Mutating a minibinder against an SMP-30/gluconolactonase/LRE-like protein

The surface covered by this binder combines a short helical stretch, a piece of strand and several loops. It belongs to an SMP-30/gluconolactonase/LRE-like region family protein from Gammaproteobacteria, of which the sequence shown may be one domain.

Target sequence: MIFSTLVRSLEIDPASHPRGQPHISSASGLAIVGDWFYIVADDENHLIALRSADVEAGSLRMLPLLEARLPTDPAERKRRKRDLEALFHVPGDEGRPPMLVAWGSGSRAQRDFAYIVGLDADGSLAGAARAVSLTRLHDVLRRHVGELNIEAGLVQGDDLCLFSRAHRSAPANGCFRLDLGLAIGFLLADEGAAQVPPVRFAELDLGRIGEVPVGITDATPLVEGGWLLSAVAEDTSNAYDDGRCAGAVLAACSASGKVTWTGRLDGGFKVEGIAFDEQGTLWLTTDADDPGVPSGLRRLPWPLPGYQPQAR

Starting minibinder: MKIIYKEIINYPGYKIYVYFIYLGKENGLDIVSRYKFYFDANGKLIYIRKRKIRLKSLKDLKKYIKR

Structure prediction before any mutation:
Amino acid sequence: MIFSTLVRSLEIDPASHPRGQPHISSASGLAIVGDWFYIVADDENHLIALRSADVEAGSLRMLPLLEARLPTDPAERKRRKRDLEALFHVPGDEGRPPMLVAWGSGSRAQRDFAYIVGLDADGSLAGAARAVSLTRLHDVLRRHVGELNIEAGLVQGDDLCLFSRAHRSAPANGCFRLDLGLAIGFLLADEGAAQVPPVRFAELDLGRIGEVPVGITDATPLVEGGWLLSAVAEDTSNAYDDGRCAGAVLAACSASGKVTWTGRLDGGFKVEGIAFDEQGTLWLTTDADDPGVPSGLRRLPWPLPGYQPQAR
Amino acid sequence: MKIIYKEIINYPGYKIYVYFIYLGKENGLDIVSRYKFYFDANGKLIYIRKRKIRLKSLKDLKKYIKR
Repeated sequence: MIFSTLVRSLEIDPASHPRGQPHISSASGLAIVGDWFYIVADDENHLIALRSADVEAGSLRMLPLLEARLPTDPAERKRRKRDLEALFHVPGDEGRPPMLVAWGSGSRAQRDFAYIVGLDADGSLAGAARAVSLTRLHDVLRRHVGELNIEAGLVQGDDLCLFSRAHRSAPANGCFRLDLGLAIGFLLADEGAAQVPPVRFAELDLGRIGEVPVGITDATPLVEGGWLLSAVAEDTSNAYDDGRCAGAVLAACSASGKVTWTGRLDGGFKVEGIAFDEQGTLWLTTDADDPGVPSGLRRLPWPLPGYQPQAR
Repeated sequence: MKIIYKEIINYPGYKIYVYFIYLGKENGLDIVSRYKFYFDANGKLIYIRKRKIRLKSLKDLKKYIKR
């Protein structure tokens, strides 16, 4: 059983929230660039930003990714939200600055968008978000899975990797790999101008807790190669009521997709986002599936006791 | 500055020209710049990637060529 340290709740000044709420309750994606922590929440159309040195309440900034405002009514909001589940850093190339990419889940047509924000050299935001239609790419991805639900993305070496989550009705997790240069070219092209890049697909088996399949919630690169995954076993028969989480895990995978290590997380929360900072500390975002309970920002020392890096 | 390796990678609808250029030593490490030029099926250049690679030895470059 792995115990994380709560660093802060994601509380904000209600005047800064688009609907007057005092916190973020649906954190999902996490990316760390320099001293900046960036978070997306699936119930928000905003990028959430904080500095690592500033843990005081009211220090969060909410920055719109698109102009459309989400309605206050929860049912209407659910129908209109973009469902931003994945957030990842794309390092700069010569002639192109680094950027953040927020990726919609693809579970509905309105969730077939990515949002790209450029970064300055220090990791701070360098302008407004640009929306990219993912419909053509997601249609290719849907040929590999029964139900597309992108929960994570990452850049490692020359690849963009996108991770689709298992549910009881679609029990396989999957990893889609694209050549990074082709993926960047597709994302930055005028809509419809670029071909969909070739996609390689592999299933990932994270097992079950009881009868509930373990599904990916986020992924981040490991310094030795391969990936660290966060994952949960959530009873999907209760998905509309955000049913019970049967457990949360961290899993290390080789670059070939073989699970090489797992650890069970304590705390009764869903781990929704993970990222390493520049010092190698592992950070987590959480969701209690309760709009009255703030999402948490937690940390772990890394490597954990008993973790063995992959063989050379 | 010299090209120490080059190759062409073909994908359906794309062609990638890869160049490794040796830049010399820096702080005891060999410095190599890798360029990738991405061309579509019509021969149009659509993207350029550049990556700086720091190696303990040029023999380690094989990790970036063969997979």

All structures and binding effects here are computed, so experiments could tell a different story. Each variant is made from, and compared with, the best design so far, called the parent. Mutations are always in the 67-residue binder, and every residue numbered higher than that belongs to the target.

The starting design cannot be placed reliably on the target, so Y14 in its second strand and R34 in its third have no assignable contacts. What does Y14F+R34Y do?

Prediction: The variant outperforms the start in silico and becomes the parent. F14 lies against the target's L182, Q195, V196, P197 and P198, while Y34 touches and hydrogen-bonds to D158. A phenyl ring plausibly suits that largely nonpolar patch, but this pair alone cannot show which mutation matters.

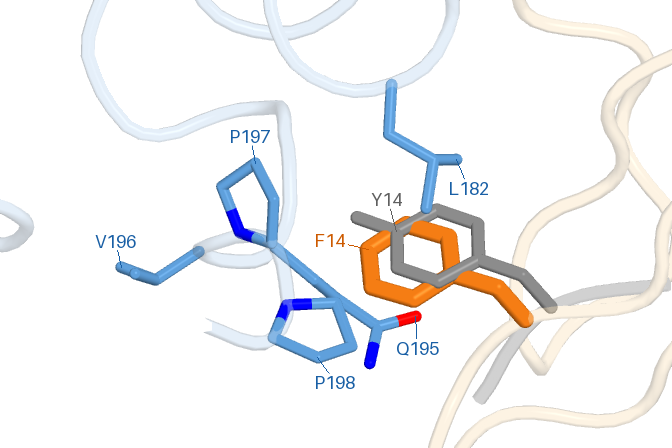
Y14F beside target L182 and Q195 to P198, with the old side chain gray, the new one orange and target residues blue. The close-ups each come from a single predicted structure, whose polar contacts are dashed; some don't hold up in repeat predictions, and the text doesn't count them.

Y38, in the third strand, hydrogen-bonds to target D179 and rests against D179, G181 and L182. The backbone of loop residue A41 hydrogen-bonds to Q195. How does Y38L+A41L fare?

Prediction: It comes out behind, and the modelled binder no longer has a dependable position. Leucine lacks tyrosine's hydroxyl and flat ring, and it might also crowd the loop at 41. Either mutation could be responsible.

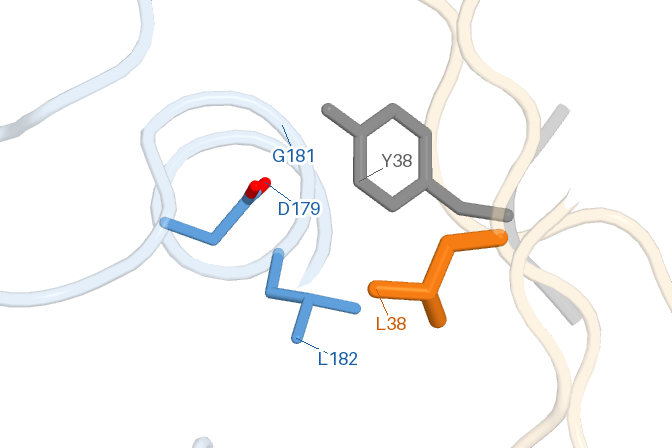
Y38L near target D179, G181 and L182, with the variant overlaid on the parent's pose.

In the first strand, Y11 contacts target L182 and P198, whereas loop residue K66 has no lasting partner on the target. What follows from Y11W+K66H?

Prediction: The two designs are about level, so the parent stays. W11 keeps P198 but not L182, and H66 remains unengaged. Elsewhere, binder R49 reaches D93 and I16 leaves L182, changes that may offset each other.

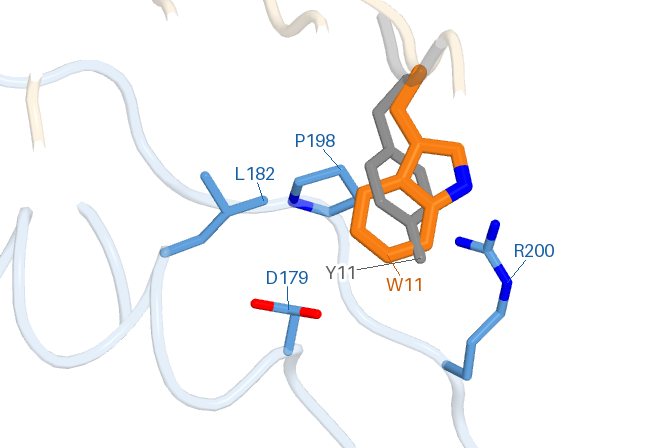
Y11W with target D179, L182, P198 and R200.

F14 spans target L182 and the loop from Q195 to P198, while I46, in the fourth strand, only grazes L182 and G185. What happens with F14A+I46V?

Prediction: This is a predicted loss, and the variant cannot be placed with confidence. Removing a well-surrounded ring seems a likelier cause than trimming a peripheral side chain, although the two are not separated here.

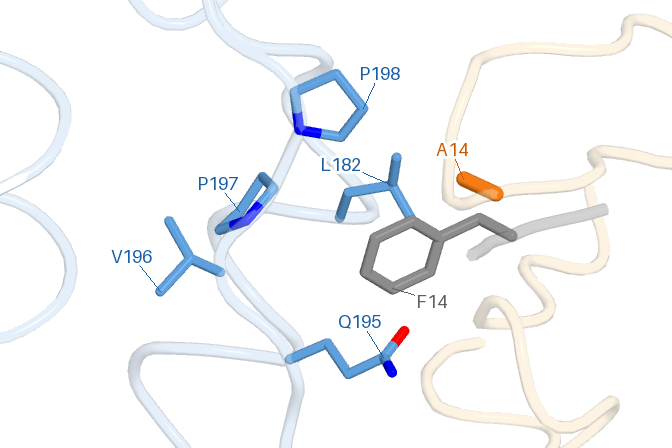
F14A with target L182 and Q195 to P198.

Loop residue G13 brushes target Q195, and I16, in the second strand, leans on L182. How does enlarging both, in G13H+I16F, turn out?

Prediction: The variant underperforms in silico. H13 still only brushes Q195, F16 contacts D179 and L182, and binder Y38 adds a hydrogen bond to the backbone of G181. However, F14 loses V196 and P197, which suggests that the extra bulk shifts that ring out of place.

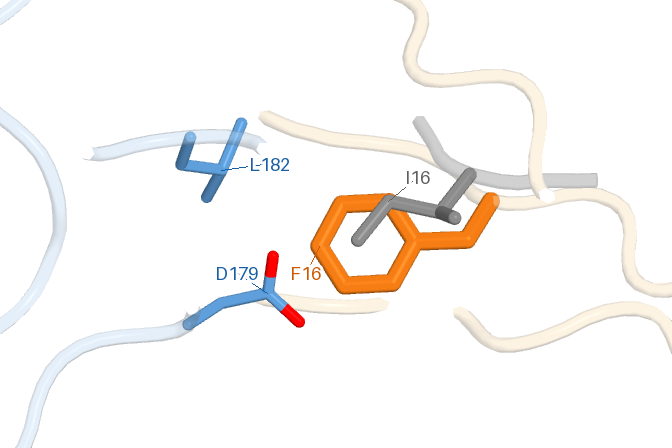
I16F beside target D179 and L182.

A41 meets target Q195 through its backbone, and R51, in the fourth strand, skims G157 and D158. What is the effect of A41S+R51I?

Prediction: A predicted gain makes this the new parent. S41 keeps the backbone hydrogen bond and adds one from its side chain to Q195. I51 lightly touches D93 and E94, and I16 loses its packing against L182. A small hydroxyl pairing with the glutamine is an appealing explanation, though R51I may contribute.

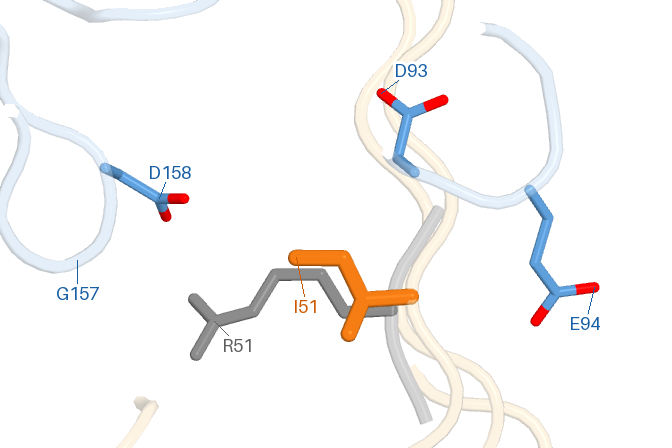
R51I among target D93, E94, G157 and D158.

Y34 hydrogen-bonds to target D158, and I46 remains at the fringe of L182 and G185. Where does Y34R+I46V, which restores the starting arginine, land?

Prediction: It comes out ahead, and both mutations are carried forward. R34 forms a salt bridge with D158, and V46 just reaches G185. Binder D40 now meets Q195 and Y47 meets G185, while K36 loses its salt bridge to D179. A positive charge probably suits the acidic D158, but its share of the gain is unknown.

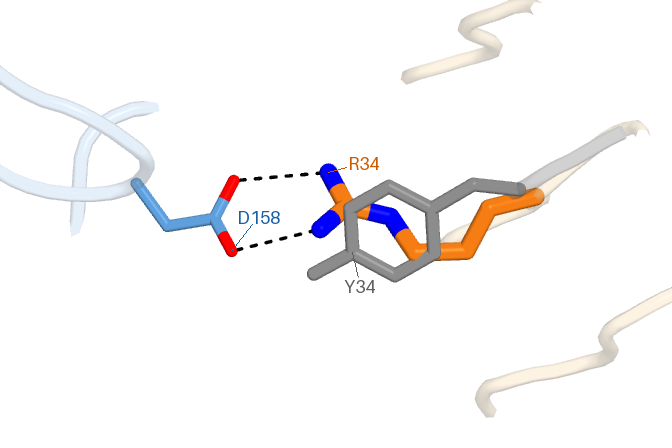
Y34R next to target D158.

By now I16 makes only a glancing contact with target D179. What does I16A do by itself?

Prediction: Alanine outperforms isoleucine in silico and joins the parent. A16 has no persistent target contact, but binder K36 switches its salt bridge from D158 to D179, and Y11 lets go of P198. A smaller side chain may leave room for the lysine to reach D179, a reading consistent with the loss for the variant carrying F16.

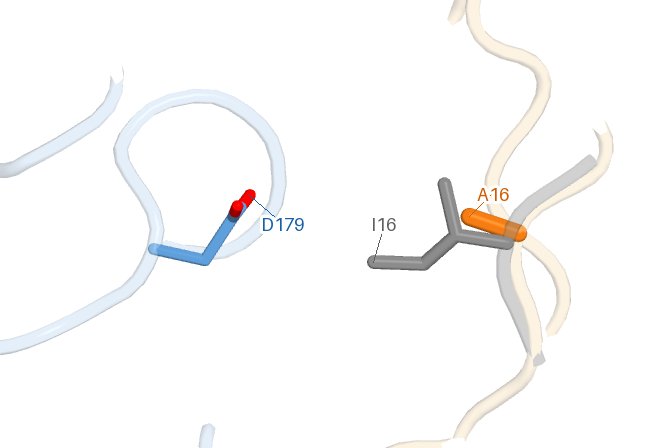
I16A near target D179.

In this parent, Y11 hydrogen-bonds to target D179 and lies against D179 and L182, while F14 still covers L182 and Q195 to P198. How does Y11F+F14W compare?

Prediction: The pair comes out behind. F11 keeps the packing but cannot make the hydrogen bond, and W14 touches the same residues as F14. Binder S41 loses its backbone bond to Q195, although D40 gains a hydrogen bond there and K36 a salt bridge to D158. The missing hydroxyl, the larger ring or both could be the cost.

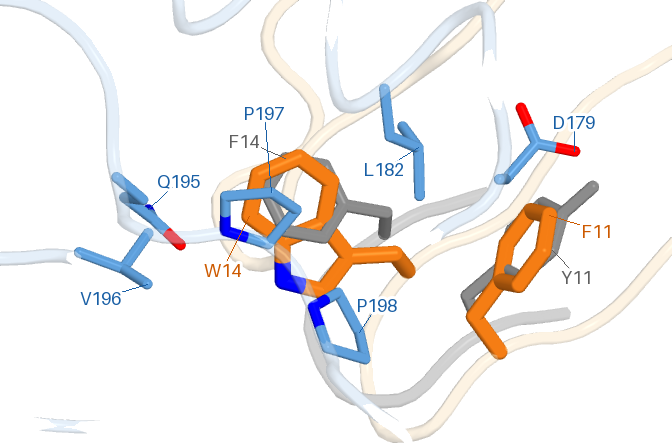
Y11F+F14W with target D179, L182 and Q195 to P198.

With Y11 bonded to target D179 and R34 paired with D158, what comes of Y11W+R34G?

Prediction: The result is a predicted loss. W11 contacts D179, L182 and P198 without the hydrogen bond, and G34 has no stable target contact. Binder K36 picks up D158, and S41 loses its backbone bond to Q195. Y11W appeared in a level variant before, which points toward R34G, but the parent has since changed. Glycine removes a charge and also tends to destabilize strands.

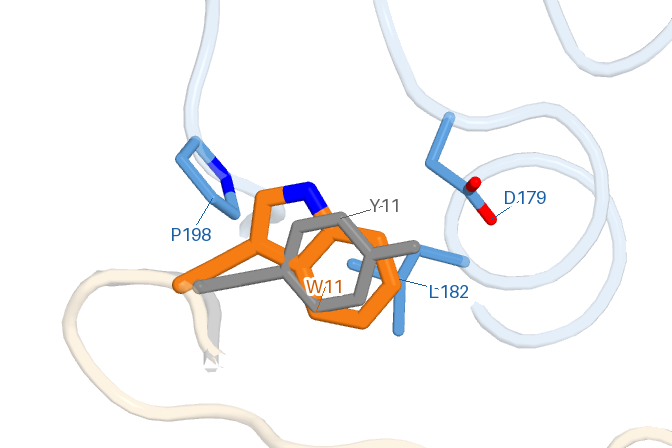
Y11W beside target D179, L182 and P198.

F14 sits against target L182 and Q195 to P198, and V46 lies at the edge of L182 and G185. What if both return to their starting residues, in F14Y+V46I?

Prediction: The variant underperforms in silico by a large margin. Y14 keeps L182 and P198 and hydrogen-bonds to the backbone of Q195, but gives up V196 and P197. Binder D40 and S41 lose their contacts with Q195, while I46 stays peripheral. The added hydroxyl may reposition the ring and disturb its neighbors.

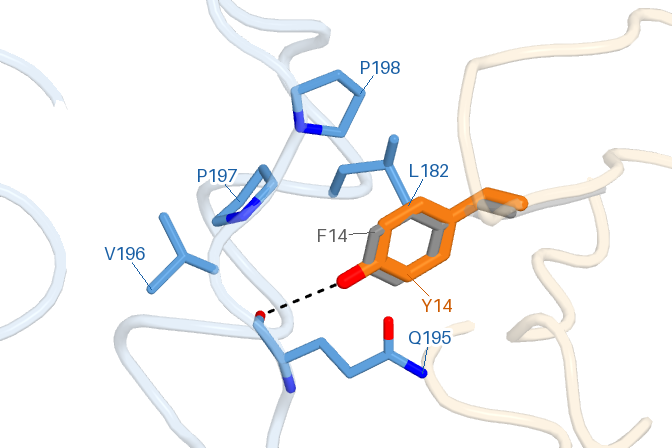
F14Y with target L182 and Q195 to P198.

S33, in the third strand, grazes target E94, and loop residue D40 rests on Q195. What does S33R+D40N bring?

Prediction: There is essentially no change, and the parent is kept. R33 lies against E94 and forms a salt bridge with it, but binder K50 loses its own bridge to that residue. N40 loosens from Q195 as the backbone of G13 gains a hydrogen bond there. The interactions appear to be traded, with little added overall.

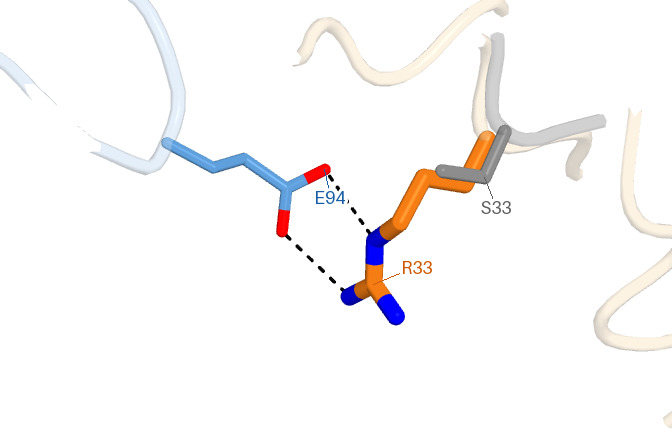
S33R next to target E94.

V46 has only faint contact with target L182 and G185. How does V46I behave alone?

Prediction: It roughly ties with the parent, which keeps valine. I46 touches the same residues just as lightly, so this position seems to accept either side chain.

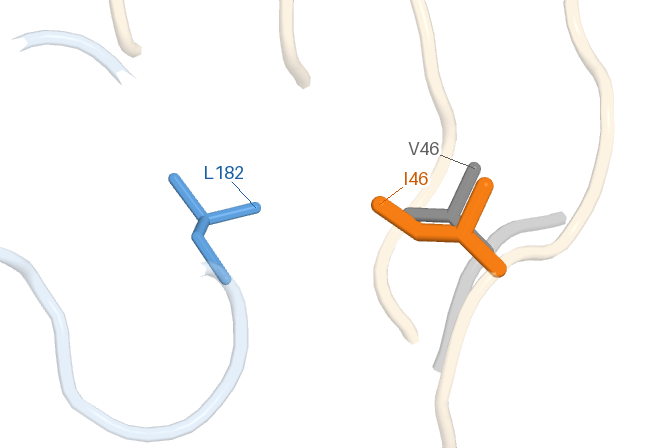
V46I near target L182.

And what about F14Y alone, which adds a hydroxyl to the ring covering target L182 and Q195 to P198?

Prediction: Tyrosine comes out behind. Again Y14 bonds to the backbone of Q195 and loses V196 and P197, while D40 loses its packing and S41 its backbone bond with Q195. The new hydrogen bond apparently does not repay the disrupted fit. The loss is smaller than with F14Y+V46I, perhaps because the S41 side chain keeps its bond here.

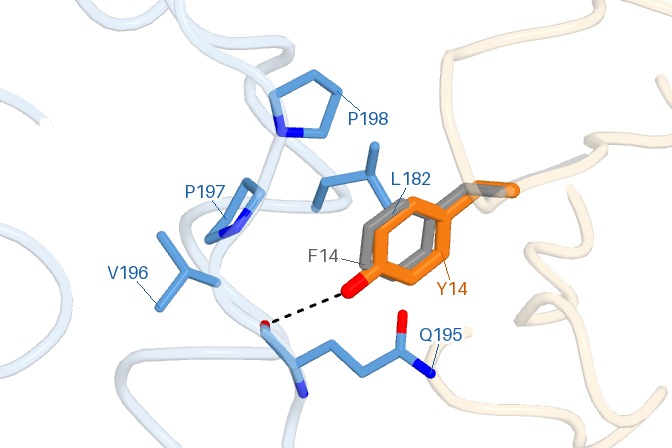
F14Y beside target L182 and Q195 to P198.

The best design overall is therefore the parent produced by I16A, which differs from the start by Y14F+I16A+A41S+I46V+R51I. It comes out far ahead of the start in the prediction, with a confidently modelled interface.

Final sequence: MKIIYKEIINYPGFKAYVYFIYLGKENGLDIVSRYKFYFDSNGKLVYIRKIKIRLKSLKDLKKYIKR

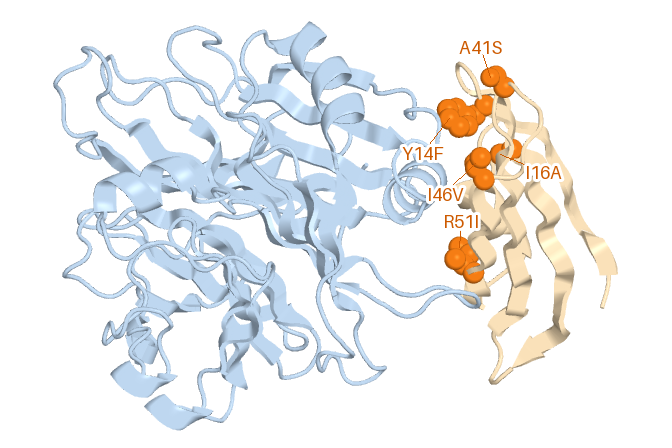
The whole final complex, with the target pale blue, the binder pale orange and side chains that differ from the start as orange spheres.

The predictions favor a binder that lays aromatic rings on the target's helix and neighboring loop. The clearest preference is for phenylalanine over tyrosine at 14, against L182 and Q195 to P198, with binder P12 also touching P198. Tyrosines at 11 and 38 combine packing against L182 with hydrogen bonds to D179. Y47, never varied, covers G181, I184 and G185 and bonds to D93 and R96.

Around these rings, the favored design matches target acids with basic side chains: R34 and R49 with D158, K36 with D179, and K50 with E94. D40 and a small polar serine at 41 engage Q195. Position 16 does best small, and 46 takes valine or isoleucine. The predictions argue against a hydroxyl at 14 or bulk at 16 and, less directly because the mutations came in pairs, against resizing the ring at 14, removing the ring at 38 or placing glycine at 34.